# Shaping a minibinder against a class B acid phosphatase

The target is the class B acid phosphatase of *Haemophilus influenzae*, modelled with this sequence: GKTEPYTQSGTNAREMLQEQAIHWISVDQIKQSLEGKAPINVSFDIDDTVMLFSSPCFYHGQQKFSPGKHDYLKNQDFWNEVNAGCDKYSIPKQIAIDLINMHQARGDQVYFFTGRTAGKVDGVTPILEKTFNIKNMHPVEFMGSRERTTKYNKTPAIISHKVSIHYGDSDDDVLAAKEAGVRGIRLMRAANSTYQPMPTLGGYGEEVLINSSY

The starting design is an 81-residue minibinder: MTDFERVLSEILREIREVGEEGLEEAVIRVPSNEAAYWPLEEIERLMDEIWEELERNGLRLINIEMNPEAVTLLVRKKKKQ

Backbone model:
Amino acid sequence: GKTEPYTQSGTNAREMLQEQAIHWISVDQIKQSLEGKAPINVSFDIDDTVMLFSSPCFYHGQQKFSPGKHDYLKNQDFWNEVNAGCDKYSIPKQIAIDLINMHQARGDQVYFFTGRTAGKVDGVTPILEKTFNIKNMHPVEFMGSRERTTKYNKTPAIISHKVSIHYGDSDDDVLAAKEAGVRGIRLMRAANSTYQPMPTLGGYGEEVLINSSY
Amino acid sequence: MTDFERVLSEILREIREVGEEGLEEAVIRVPSNEAAYWPLEEIERLMDEIWEELERNGLRLINIEMNPEAVTLLVRKKKKQ
């Protein structure tokens, strides 16, 4: 609300970062924290987490479905087009490749939970499977098409799949992990992300993956 | 020659130069005031051709930006493959 530091007049991300230490973590440190433990379930957001949200597919879709407006993300025709295979032109983040490879080498199961609305076809699942060489691929879960039953829309999926770590770029990812009582690790957005405003890193005391903008 | 064909041609040439020079990382920027408005078909062709050329030159696409001033790529040399 308006009384929170992030919403107060005159407050900015730099001031927030100066007030809180960021718990930076690397892929190797995550691996070390899991050493000797049995395989776990992990989940990822998609856009700006494992794929760049600034990719030509999303940039073009914004221009096509809401020229001069900001509501393309609520447009069903946009999601029907984007989810039908446009992600093959999205750029996977190198950091996400490394992270997913680390988890899969442990025998961990990888899930994808997205805030996107489902389209007529799910072209997203096969693209992610191929791009990240996912073993035992689980269909992407599209939270934008589900009735919200918790404060944060990914919380039920995190709980039902017994996820131990949820990765995402947005406040909602971090807060869904917190609501579910599991480890949430934030990834940074690339500077040219189409999704604004930029979140405040470490604003909820979460671990933030170092060098994770790409 | 269209703006699209010019921009694509220049990007491909610069990718080859980066590969020939053995650079670890490069920014390729080609001015265009039309790229923001290209139809999806041209964007798809652009991406297909860029990825193919990067692959031939041992490079990986890290990011691409298309705005009213330019098309800009960040590319890096692939590690052992």

The site combines helical and loop surfaces of the target. From the binder's second helix, L40 rests against target H60, I43 and M47 cover P56, and E44, M47 and W51 meet Y89. The binder's second strand, from R60 to M66, runs past target Q94, I91, Y214, L52, N192 and P56.

All structures and effects on binding described here are a prediction model's estimates, presumably reasonable but never measured. Each variant adds a mutation to the working design, the best design so far, and is compared with it.

## The second helix and second strand

The first variant carries E44R, and its predicted affinity is lower. Binder E44 lies against target Y89, whereas the arginine variant cannot be placed on the target with confidence, leaving no new contacts to explain the result. The starting sequence remains the working design.

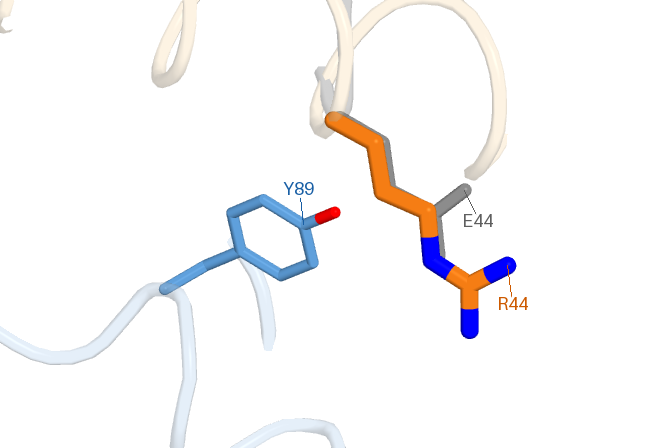
Binder mutation E44R is shown beside target Y89, with the old side chain in gray, the new one in orange and the target in blue. The close-ups each come from a single predicted structure, whose polar contacts are dashed; the text counts only contacts that most of the models share.

With E65D, predicted binding is slightly improved. On the binder's second strand, glutamate simply rests against target N192, while aspartate forms a hydrogen bond with it. Aspartate keeps the negative charge on a side chain one carbon shorter, which probably positions the carboxylate better for the target's amide. E65D joins the working design.

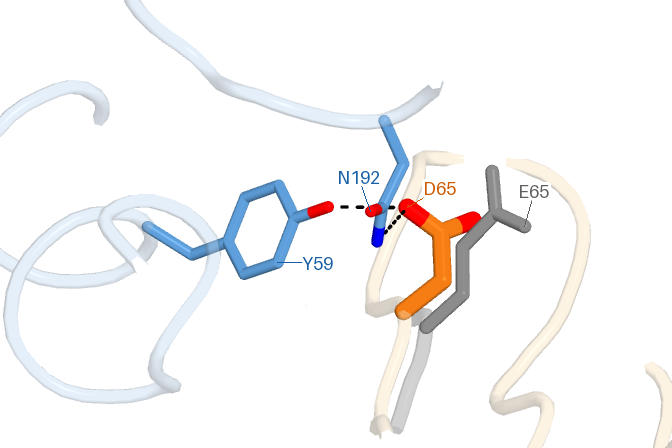
Binder mutation E65D is shown with target Y59 and N192.

Next door, I64L leaves predicted binding essentially unchanged. Binder I64 touches target P56 and I91, and its backbone hydrogen-bonds to N192. Leucine preserves the backbone bond and the P56 contact but gives up I91, and binder R60 loses its hold on target Q94. New contacts from binder V18 and V27 to the target's N-terminal segment may compensate. The working design keeps isoleucine.

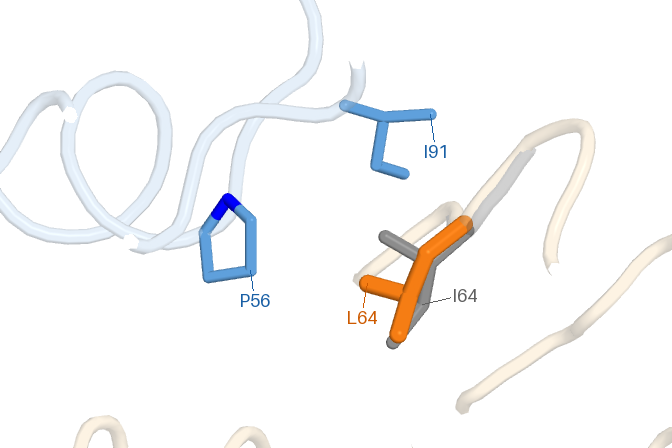
Binder mutation I64L is shown with target P56 and I91.

At the same position, I64Y lowers predicted affinity. Tyrosine retains the contacts of isoleucine and adds target S55. Elsewhere, binder D48 gains a hydrogen bond to target Y89, but binder I43 leaves target H60, and binder T72 and L74 leave target Y6. Since leucine is tolerated, a plausible reading is that the larger aromatic ring fits only at a cost to the surrounding interface. The mutation is dropped.

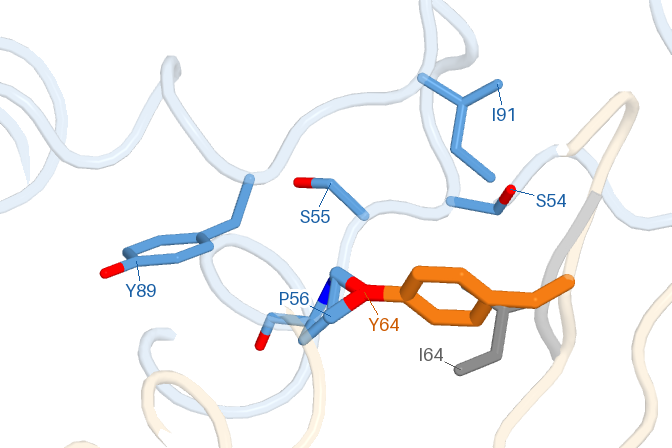
Binder mutation I64Y is shown among target S54, S55, P56, Y89 and I91.

## The strands near the target's N-terminus

V27Q makes no appreciable difference to predicted affinity. On the binder's first strand, valine and glutamine both lie against target T3, suggesting that this contact does not require a hydrophobic side chain. Binder E25 picks up target P5 and Y6, while binder W51 loses K88 and Y89. Valine stays.

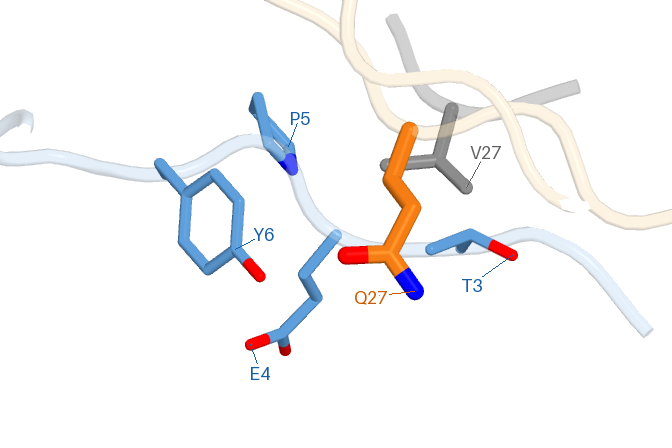
Binder mutation V27Q is shown alongside target T3, E4, P5 and Y6.

Farther along that strand, R29N reduces predicted binding. Neither arginine nor asparagine makes a lasting contact with the target, so the effect is probably indirect. The hydrogen bond from binder D65 to target N192 disappears, as does the packing of binder T72 and L74 against target Y6. Gains at target Q63 and Y89 apparently do not make up for this, and R29 is retained.

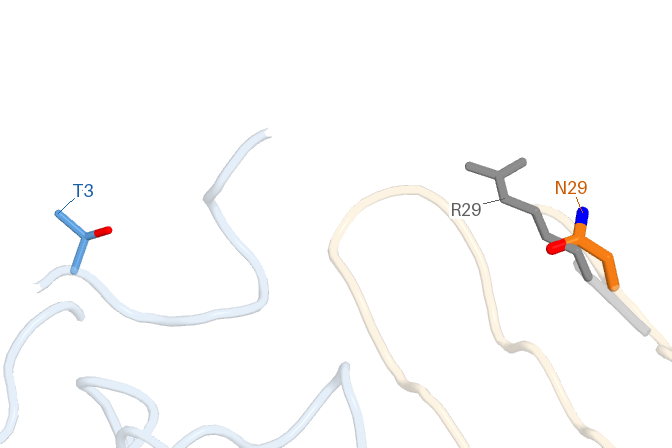
Binder mutation R29N is shown with target T3.

The T72V variant has about the same predicted affinity as the working design. Threonine on the binder's third strand touches target Y6; valine, with a methyl in place of the hydroxyl, has no persistent partner. The binder shifts, bringing its E17 and E21 to target G1 and T3 while its second helix sheds contacts with H60, K88 and Y89. These changes may offset one another, and the mutation is not kept.

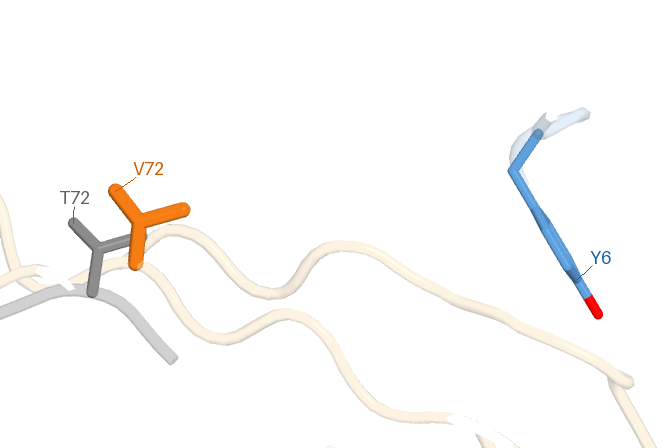
Binder mutation T72V is shown with target Y6.

## The middle of the second strand

For N63L, predicted affinity is lower. In the working design, binder N63 sits against target L52 and Y214 and hydrogen-bonds to S54 and N192. Leucine is similar in size and touches L52, N192 and Y214, but its side chain cannot form hydrogen bonds. The bonds from binder D65 to target N192 and from binder R60 to target Q94 also vanish. Despite its hydrophobic neighbours, this position seems to need a polar group, and asparagine stays.

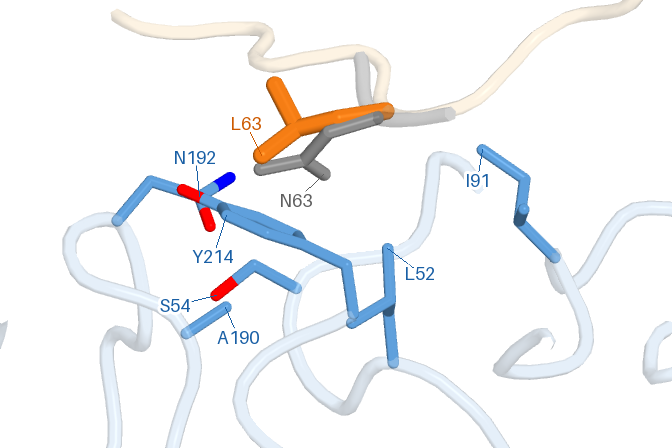
Binder mutation N63L is shown among target L52, S54, I91, A190, N192 and Y214.

## The first helix and first strand

Predicted binding is effectively unchanged by E14Q. This residue on the binder's first helix has no consistent target contact as either acid or amide, which may be why its charge matters little. Contacts rearrange elsewhere, with binder L40 trading target H60 for C86, for example. The working design retains E14.

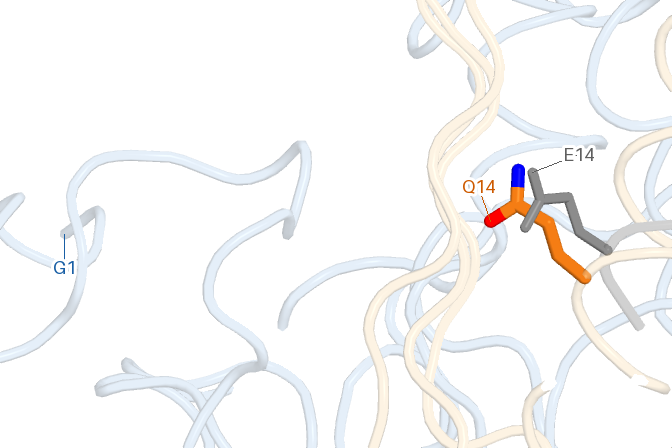
Binder mutation E14Q is shown with target G1.

V27W leaves predicted affinity about where it was. Valine touches target T3, and the much larger tryptophan spreads across K2, T3 and E4. Meanwhile, binder L40 loses target H60 and binder R60 loses target Q94. Together with V27Q, this suggests that position 27 accepts quite different side chains without rewarding extra surface. Valine is kept.

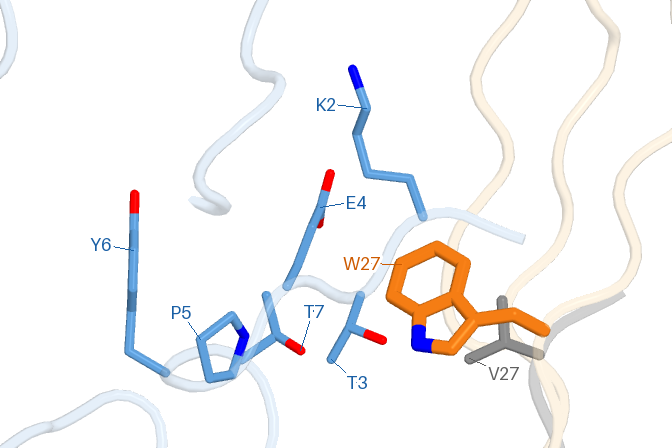
Binder mutation V27W is shown along the target segment from K2 to T7.

## The strand against the target's loops

With N63R, predicted binding is greatly reduced. Asparagine fits among target L52, S54, N192 and Y214, but no reliable bound arrangement emerges for the arginine variant. A long, charged side chain presumably cannot reproduce the short amide's hydrogen-bond geometry. Read alongside N63L, this suggests that both size and polarity matter here, and N63 remains.

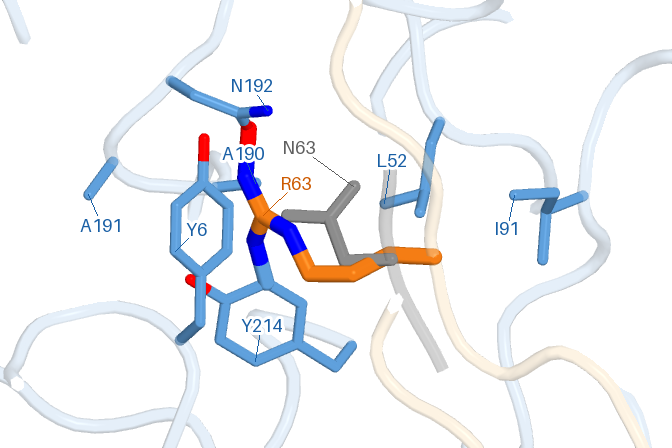
Binder mutation N63R is shown with target Y6, L52, I91, A190, A191, N192 and Y214.

## The second helix and the loop before it

E44K gives a slightly higher predicted affinity. Lysine lies against target Y89 as glutamate does, while binder T72 loses target Y6, so the contacts do not explain the gain. Positive charge alone is an unlikely cause, because arginine here reduces predicted binding. Lysine's slender, flexible chain may suit the space beside the ring better than arginine's broad guanidinium group. E44K joins E65D in the working design.

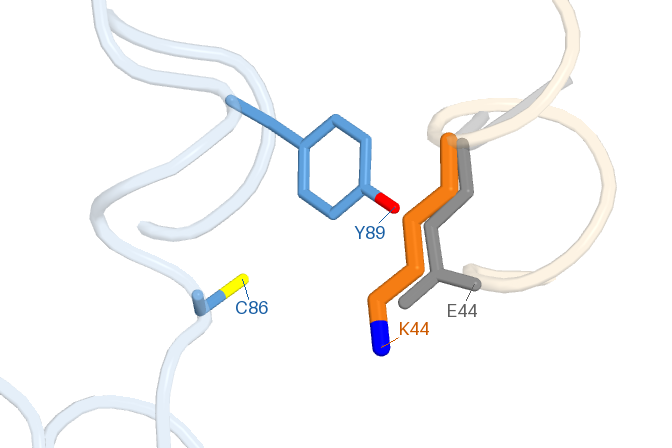
Binder mutation E44K is shown with target C86 and Y89.

In the preceding binder loop, P39S improves predicted binding. Proline and serine both only graze target H60, and nearby binder A36 gains a contact with target Q63. The benefit may come from the backbone: replacing the proline ring with a small side chain could let the loop settle more comfortably against the target helix. P39S is carried forward.

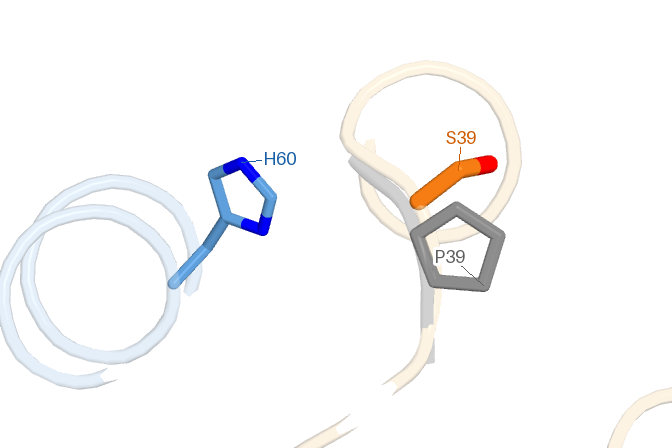
Binder mutation P39S is shown beside target H60.

Changing that residue again, S39H lowers predicted affinity. Serine's light touch on target H60 gives way to a histidine with no stable target contact. Binder A36 moves from target Q63 to Y59, and binder D65 loses its packing against target N192. Removing proline therefore appears insufficient, and serine's small size or its hydroxyl probably matters too. Serine stays.

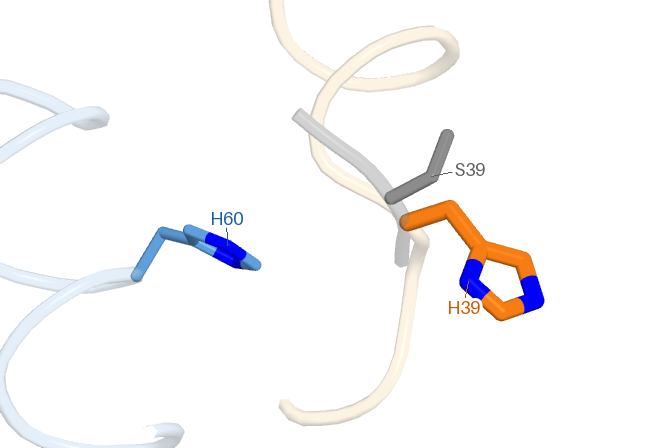
Binder mutation S39H is shown beside target H60.

## The whole interface

The best design combines P39S, E44K and E65D: MTDFERVLSEILREIREVGEEGLEEAVIRVPSNEAAYWSLEEIKRLMDEIWEELERNGLRLINIDMNPEAVTLLVRKKKKQ

Its predicted affinity is much higher than that of the starting design, and its interface is modelled with moderate confidence.

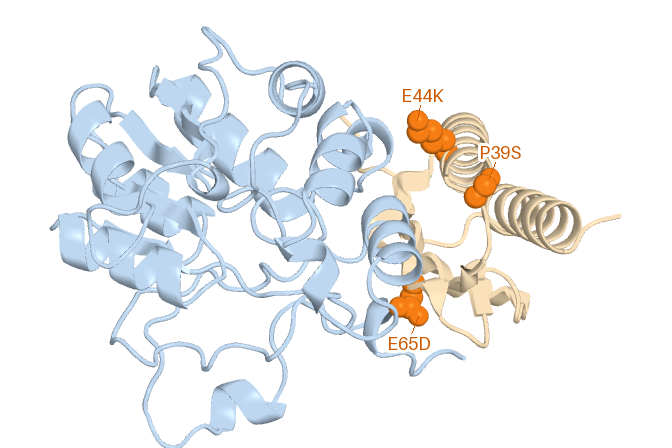
The final complex is shown with the target in pale blue, the binder in pale orange and the side chains introduced by P39S, E44K and E65D as orange spheres.

The predictions favor a binder whose second helix and second strand together cover target P56, Y89 and I91. Hydrophobic binder residues I43, M47, I64 and M66 gather around P56, while L61 and I64 meet I91 and I62 meets Y214. Position 64 suits isoleucine or leucine better than tyrosine. Binder K44, M47 and D48 line target Y89, with lysine slightly preferred to glutamate at position 44.

Beside this packing, the predictions favor short polar side chains: binder N63 to bond with target S54 and N192, and binder D65 to bond with N192. In the binder's loop they favor serine at position 39, next to the W38 backbone that bonds to target H60. The mutations tried at binder positions 14, 27 and 72 offer little. Predicted binding is best preserved by avoiding asparagine at 29, proline or histidine at 39, arginine at 44, tyrosine at 64, and leucine or especially arginine at 63.